Mutations in a minibinder against a putative 3-demethylubiquinone-9 3-methyltransferase

The target is a putative 3-demethylubiquinone-9 3-methyltransferase from bacteria.

Target sequence: MGDWHGFDRDGYPSLTLQETHVSHKNTICLWYEGGAVDAATFYAGILPDSAVGAVLRAPGDYPDGKQGDVLTVEFTVAGIPCLGLNGGPHFKHNESFSFQIATDDQAETDRLWNAIVGNGGQESVCGWCKDRWGISWQITPRALTAAICDPDRAAAKRAFDAMMTMKKIDIAAIEAARLGRDRSPS

Starting binder sequence: MRFLYKNPEAARYWGRWFVKHIEKVLRKVREAKEAGDEEAYEIARANLFARVQGAKLDMTPSQAEKIQRVYEAFDAGEIDDEEAARRLRRIADE

The predicted pose of the binder on its target:
Amino acid sequence: MGDWHGFDRDGYPSLTLQETHVSHKNTICLWYEGGAVDAATFYAGILPDSAVGAVLRAPGDYPDGKQGDVLTVEFTVAGIPCLGLNGGPHFKHNESFSFQIATDDQAETDRLWNAIVGNGGQESVCGWCKDRWGISWQITPRALTAAICDPDRAAAKRAFDAMMTMKKIDIAAIEAARLGRDRSPS
Amino acid sequence: MRFLYKNPEAARYWGRWFVKHIEKVLRKVREAKEAGDEEAYEIARANLFARVQGAKLDMTPSQAEKIQRVYEAFDAGEIDDEEAARRLRRIADE
């Protein structure tokens, strides 16, 4: 026999809505060998709208870890929900996935680039770099995007060609190329 | 390779950003501790640590050392979140 409370002033909907700990519909899961918390901590320290979240510890032993080891960590990268999985040394990241971070000036560009590359990361070309866990990043000034998207397609090509010679993006060099002021060969 | 040296424009931007975000995190640590919510407390402490480590990348060695001492005093319960925030604001303005 069920108890029926019917509708009253606080009855329908009488349920307390709980929005704490609601899982996101879409979460980027990133594989780490074992450093997922260190990675989440690093991102939360260098990027706006970034944070470390809940940790799940392994409920039992598994091939690459033991009961009580951190298995997953929730975290946010510039507003994007992520899950770090300490899955062991079975997979390596590559350039097929990357975080693209828009920047507003050279100081912000330099700061983020140097934070990633200078803490065990590796620089690459065209504003790409890797962090020390192998995740790919694009540190992409808005000025670069605007230059590539210039309605003057010759200006866009000059900016694009200039970008192709860079590692970290030099905004002044992009703008000079876009406007036709840099006659440096290549 | 050491990181980002202070650039006047960058220091001004990231100093204000740091103070704004660290105050919120300090408050969350206190609130979680008062509530007895052990998971929320550990999450808040992890975020406090993250912000402190990140700030050291933007600060002079002297400022980084002072920030570390404030963090340690707060984490040890020697000062509260309001006092920690006051000290951190002073350091960021150097």

All structures and effects on binding described here are computed predictions, not measurements.

The first design makes the mutation Leu57Tyr in the binder's second helix, where the leucine only grazes target Ile46 and Asn119. Predicted binding is weaker than for the starting binder, which remains the reference. The tyrosine rests against target Ile46 and Ala115, but neighboring binder Asp58 loses its packing against target Arg111. The larger ring may fit only by disturbing that pair, so a fuller contact at one position need not be a net gain.

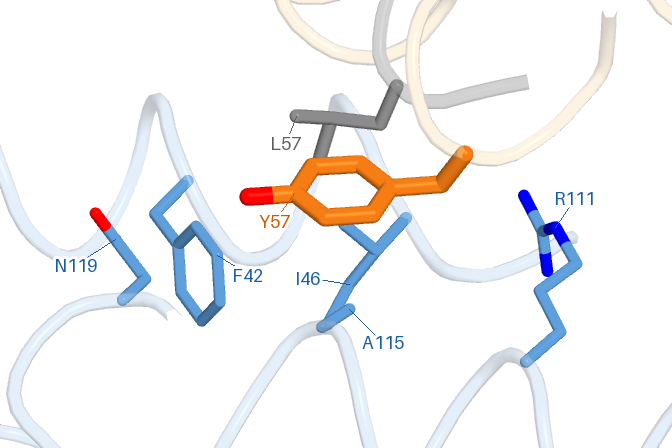
Leu57Tyr, with the old side chain in gray, the new one in orange, and target Phe42, Ile46, Arg111, Ala115 and Asn119 in blue. Dashes in these pictures mark polar contacts in a single prediction; the text follows the consensus of the predictions, so the two can differ.

Trp17Ile changes a residue of the binder's first helix that lies against target Pro48. This design ranks lower and is set aside. The isoleucine finds no lasting contact, the binder shifts on the target, and binder Ala46 comes away from target Val52. Aromatic rings stack well on proline, and a short, branched side chain probably cannot reach far enough to replace the indole.

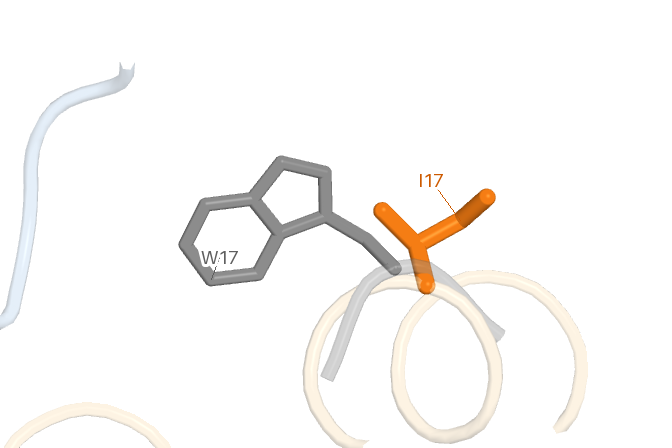
Trp17Ile, with the old binder superimposed on the new pose and no target residue near enough to draw.

Leu4Glu falls in the binder's N-terminal loop, where the leucine leans on target Arg111. The result is weaker predicted binding, and the leucine stays. Although glutamate could in principle pair with arginine, it makes no stable contact with the target. In this version of the loop, nonpolar packing along the arginine seems to be worth more than an opposite charge that is free to turn toward water.

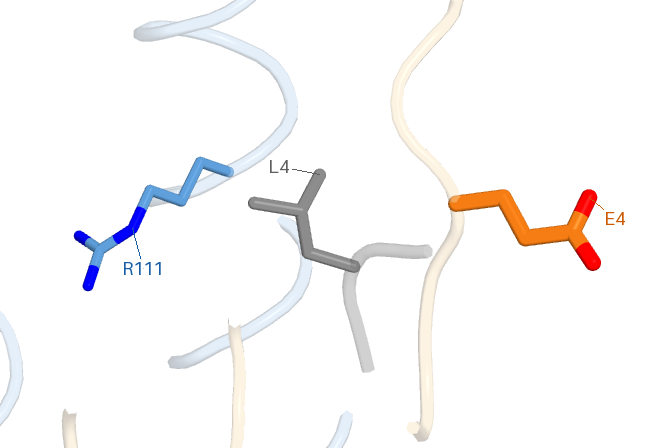
Leu4Glu beside target Arg111.

The next design combines Asn47Leu and Phe49His in the second helix. Binder Asn47 sits against target Ala51 and Val52 and hydrogen bonds to the Val52 backbone, while binder Phe49 covers target Thr41. The design ranks far lower and is dropped. It cannot be placed reliably on the target, so there are no new contacts to read. Leucine cannot form the side-chain hydrogen bond, and histidine is smaller and more polar than phenylalanine. Either change, or both, could be responsible.

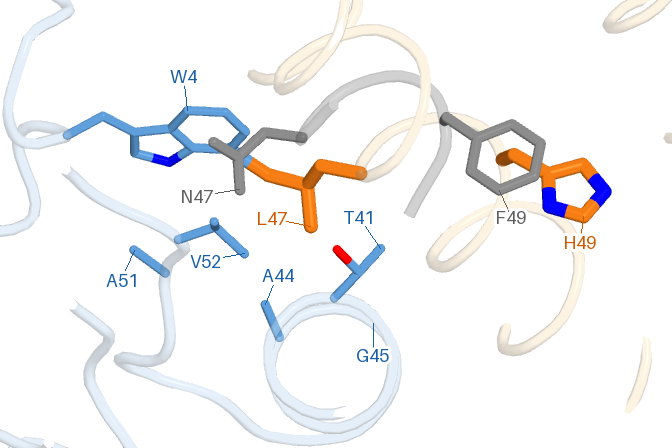
Asn47Leu and Phe49His, with target residues including Thr41, Ala44, Ala51 and Val52.

Asn47Asp changes only the asparagine that bonds to the backbone of target Val52. Predicted binding is far weaker, and the reference stands. Again the binder has no dependable placement. Aspartate has nearly the shape of asparagine, but it is charged and its side chain cannot donate a hydrogen bond. Together with the leucine design, this suggests that the target strand needs a neutral hydrogen-bonding partner here.

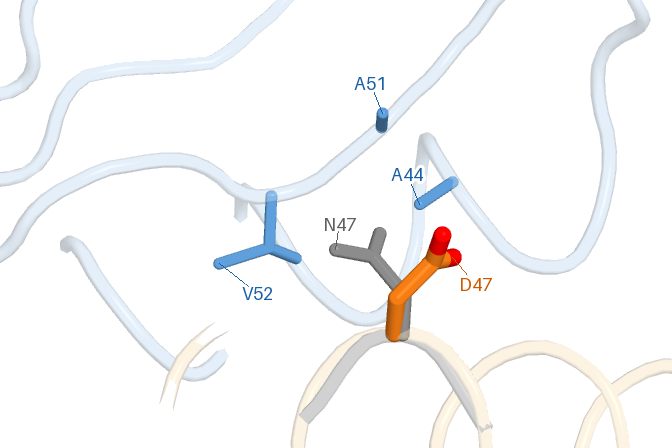
Asn47Asp superimposed on the reference pose, with target Ala44, Ala51 and Val52.

Phe18His alters a first-helix residue that has no consistent contact with the target. This design ranks far higher and becomes the reference. The histidine lightly brushes target Gly45 and Arg111, and binder Ala46 loses its contact with target Val52. These small changes do not explain so large a gain. One possibility is that a smaller, more polar ring lets the helix settle more comfortably against the target.

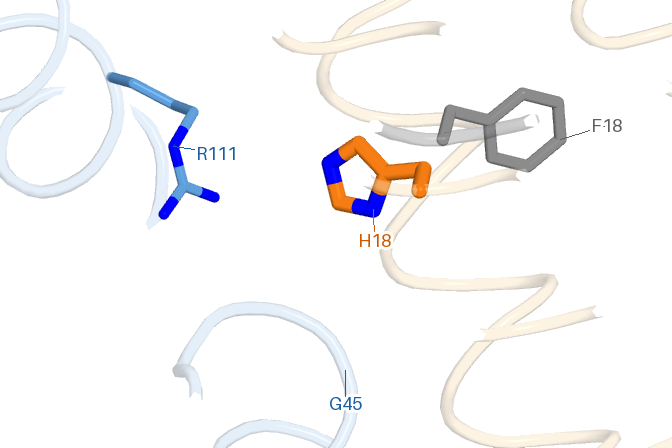
Phe18His with target Gly45 and Arg111.

With His18 in place, Ile43Arg and Leu57Glu add charges along the second helix. In the reference, binder Ile43 lies on target Gly53, and binder Leu57 meets target Asn119. Predicted binding weakens, so neither mutation is kept. The arginine still lies on Gly53, and the glutamate hydrogen bonds to Asn119. That bond may not repay the cost of drawing charged groups out of water where nonpolar ones used to sit, though the effects of the two mutations cannot be separated.

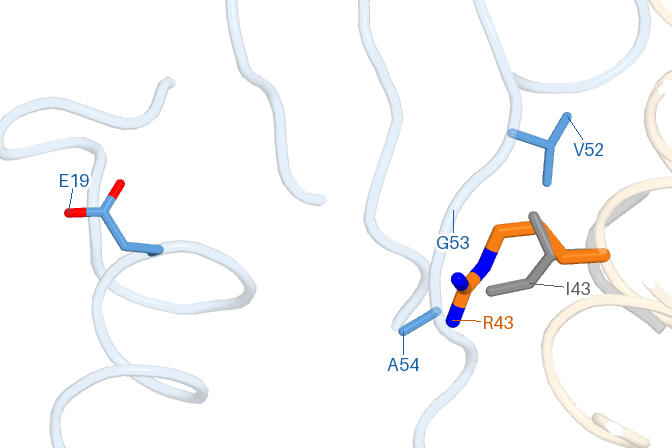
Ile43Arg with target Glu19, Val52, Gly53 and Ala54.

Leu4Asp comes paired with Ala46Asn. Binder Leu4 still rests on target Arg111, whereas binder Ala46, in the second helix, now has no regular partner. The ranking is essentially unchanged, and the reference is retained. Neither new side chain holds a contact with the target. Losing the leucine's contact appears tolerable here, unlike with Leu4Glu, so its value may depend on the rest of the binder. Neither acidic replacement forms a salt bridge with Arg111.

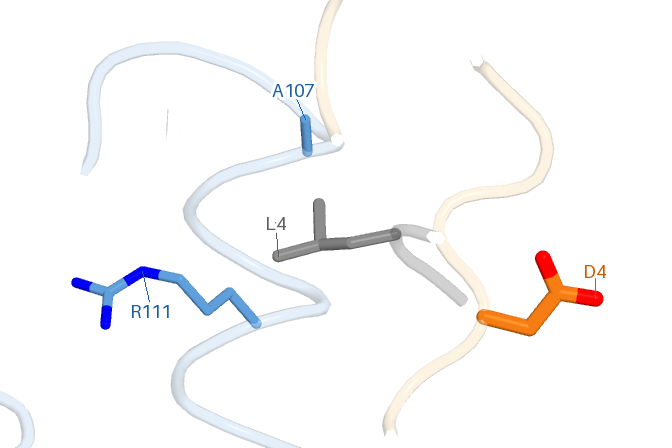
Leu4Asp with target Ala107 and Arg111.

Trp14His and His21Phe both lie in the first helix. Binder Trp14 spans target Glu108 and Arg111, while binder His21 makes no sustained contact. Predicted binding is much weaker, and both mutations are discarded. The new histidine touches target Ala107 and Arg111, the phenylalanine reaches target Pro48, and binder Trp17 gains a contact with Arg111. The loss of the broad indole surface against the target helix is a plausible cause, but the added ring near Pro48 could also unsettle the fit.

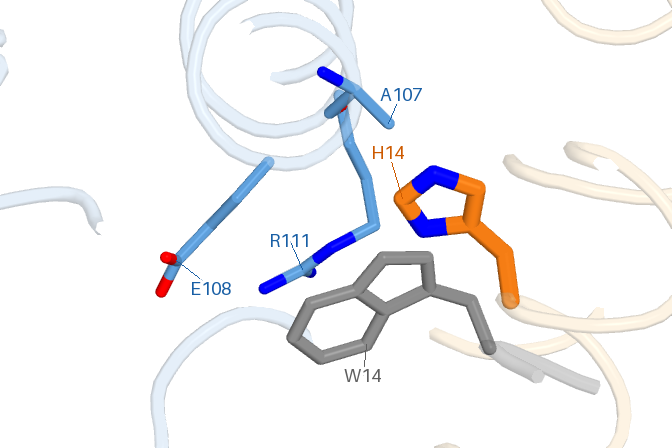
Trp14His with target Ala107, Glu108 and Arg111.

Met1Ala and Tyr5Phe change the N-terminal loop at positions that do not steadily engage the target in the reference. Predicted binding is stronger, and both mutations join His18 in the new reference. The phenylalanine settles against target Ala107 and Arg111, the alanine skims target Gly118, and binder Phe3 now also meets Arg111. Removing the tyrosine hydroxyl may let the ring lie on the nonpolar parts of this helix and bring the loop closer. The shorter first residue may contribute as well.

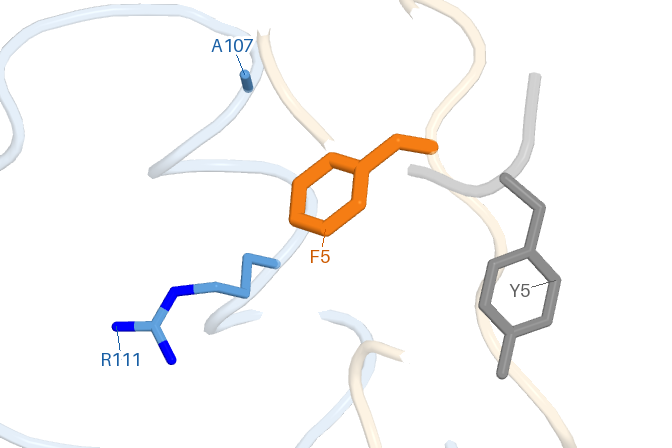
Tyr5Phe with target Ala107 and Arg111.

Arg51Lys replaces a second-helix arginine that hydrogen bonds to the target backbone at Ala44, Leu47 and Ser50. The design ranks about level with the reference, which keeps its arginine. Lysine preserves the bonds to Ala44 and Ser50 but not the one to Leu47. Backbone carbonyls where a helix ends and turns into a loop suit a positively charged donor, and either long basic side chain apparently serves.

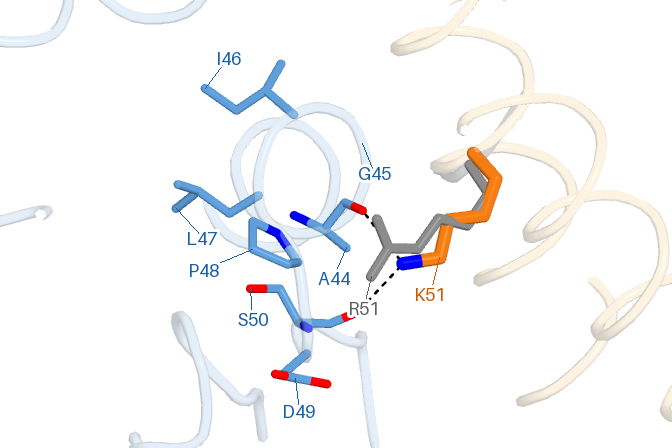
Arg51Lys beside the target segment from Ala44 to Ser50.

Phe5Tyr restores the loop's tyrosine, and Ala10Leu accompanies it in the first helix. Binder Phe5 lies against target Ala107 and Arg111, and binder Ala10 just reaches Ala107. This combination ranks lower and is not carried forward. The leucine makes fuller contact with Ala107, while the tyrosine keeps only a glancing touch on Arg111. This fits a preference for phenylalanine at position 5, although the leucine could also be crowding the ring away from Ala107.

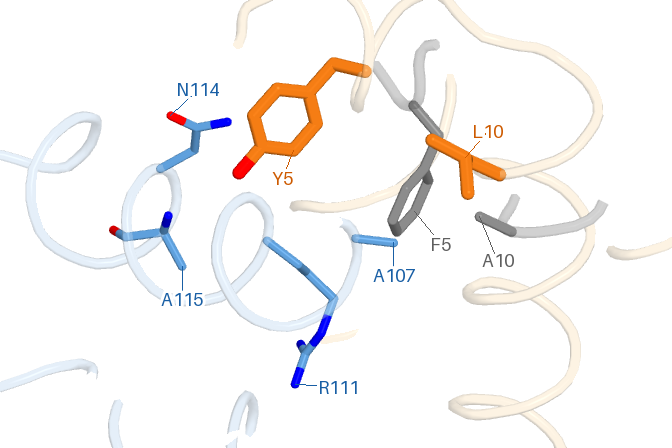
Phe5Tyr and Ala10Leu with target Ala107, Arg111, Asn114 and Ala115.

Arg51Lys returns alongside Pro61Glu. Binder Arg51 bonds to the backbone of target Ala44, Leu47 and Ser50, while Pro61, in the binder's third helix, has no stable target contact. Predicted binding is about the same, so the reference does not change. Lysine again bonds to Ala44 and Ser50, and the glutamate finds no partner on the target. The backbone of binder Ala1 gains hydrogen bonds to target Asn114 and Asn119 with no evident benefit, perhaps because the chain end is mobile.

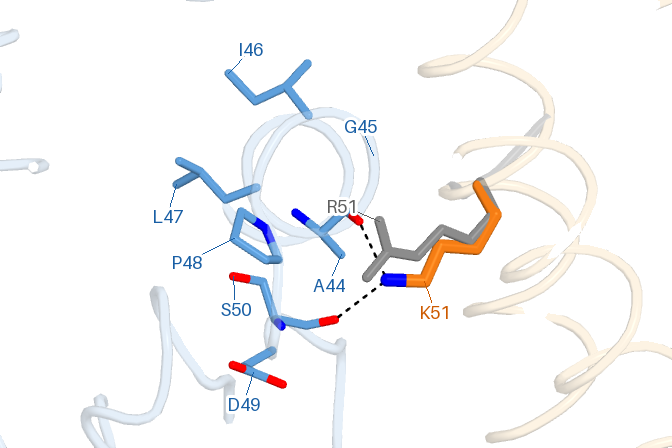
Arg51Lys in the paired design, with target residues Ala44 through Ser50.

Tyr41Leu changes a second-helix residue that does not engage the target. The ranking hardly moves, and the tyrosine is kept. The leucine likewise stays out of the interface, which probably explains why exchanging a ring for an aliphatic side chain matters so little.

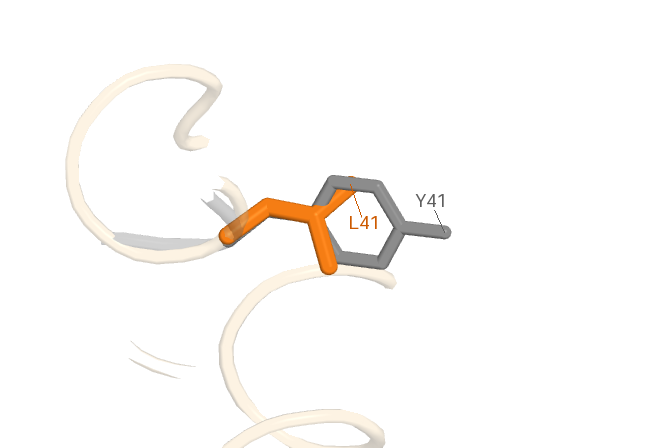
Tyr41Leu, with no target residue close enough to show.

Ala73Leu enlarges a third-helix residue that has no persistent contact with the target. Predicted binding is comparable to that of the reference, and the mutation is not adopted. The longer side chain gains no contact, so the added nonpolar surface seems to lie too far away to matter.

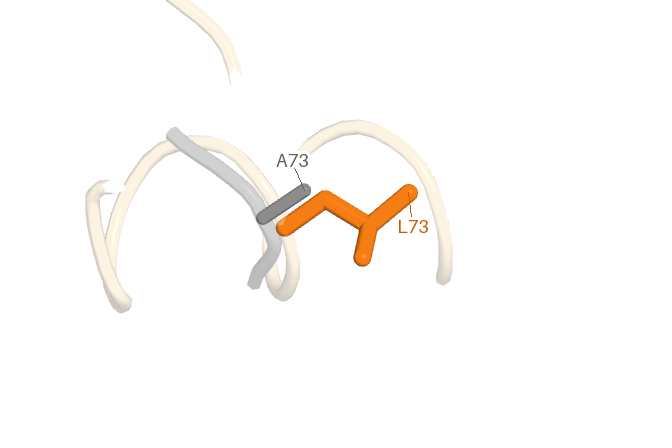
Ala73Leu, with no target residue within drawing range.

Asn7Asp places a negative charge in the N-terminal loop, at a residue with no settled target contact. The design ranks much the same, leaving the reference in place. The aspartate does not engage the target either, although binder Ala1 now rests against target Gly118. The same substitution is very costly at binder position 47, probably because there the amide has a partner in the target backbone.

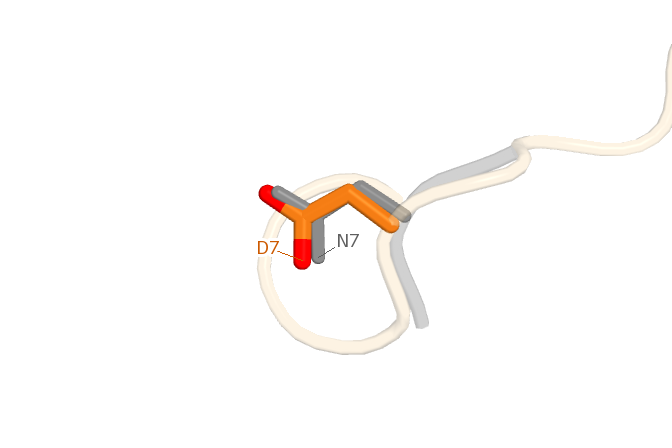
Asn7Asp, with no target residue near enough to appear.

The best design overall carries Met1Ala, Tyr5Phe and Phe18His. It ranks far higher than the starting binder, and its interface is predicted with confidence.

Final binder sequence: ARFLFKNPEAARYWGRWHVKHIEKVLRKVREAKEAGDEEAYEIARANLFARVQGAKLDMTPSQAEKIQRVYEAFDAGEIDDEEAARRLRRIADE

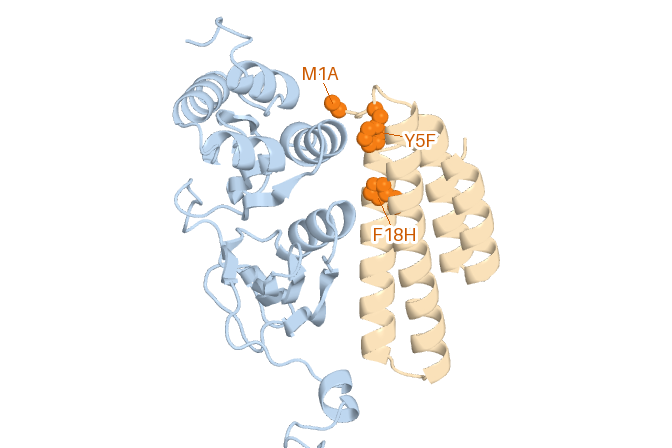
The whole final complex, with the target in pale blue, the binder in pale orange, and the side chains changed by Met1Ala, Tyr5Phe and Phe18His as orange spheres.

The predictions favor a binder that combines hydrogen bonds to the target backbone with aromatic packing. Binder position 47 is best served by asparagine, whose neutral amide bonds to target Val52. Binder position 51 takes either arginine or lysine to reach the backbone around target Ala44 and Ser50. Around these polar contacts, binder Ile43 covers target Gly53, and binder Phe49 and Ala50 cover target Thr41, with Ala50 also meeting target Ala44. None of these nonpolar residues is tested alone.

At binder position 17, the predictions favor a broad ring, with tryptophan lying over target Leu47 and Pro48. Target Arg111 is the center of another patch, where it is surrounded by binder Phe3, Phe5 and Trp14 and forms a salt bridge with binder Asp58. Phenylalanine at 5 and tryptophan at 14 appear preferable, though that evidence comes from paired mutations. Histidine at binder position 18 gives the clearest predicted gain from a single mutation, despite making little direct contact.

The changes to avoid, by these predictions, are replacing the amide at binder position 47, shrinking the interface tryptophans, putting tyrosine at 57, and charging 43 and 57 together. An acid at position 4 brings no benefit from the nearby target arginine, and the mutations tried at binder positions 7, 41, 61 and 73 leave predicted binding about where it is.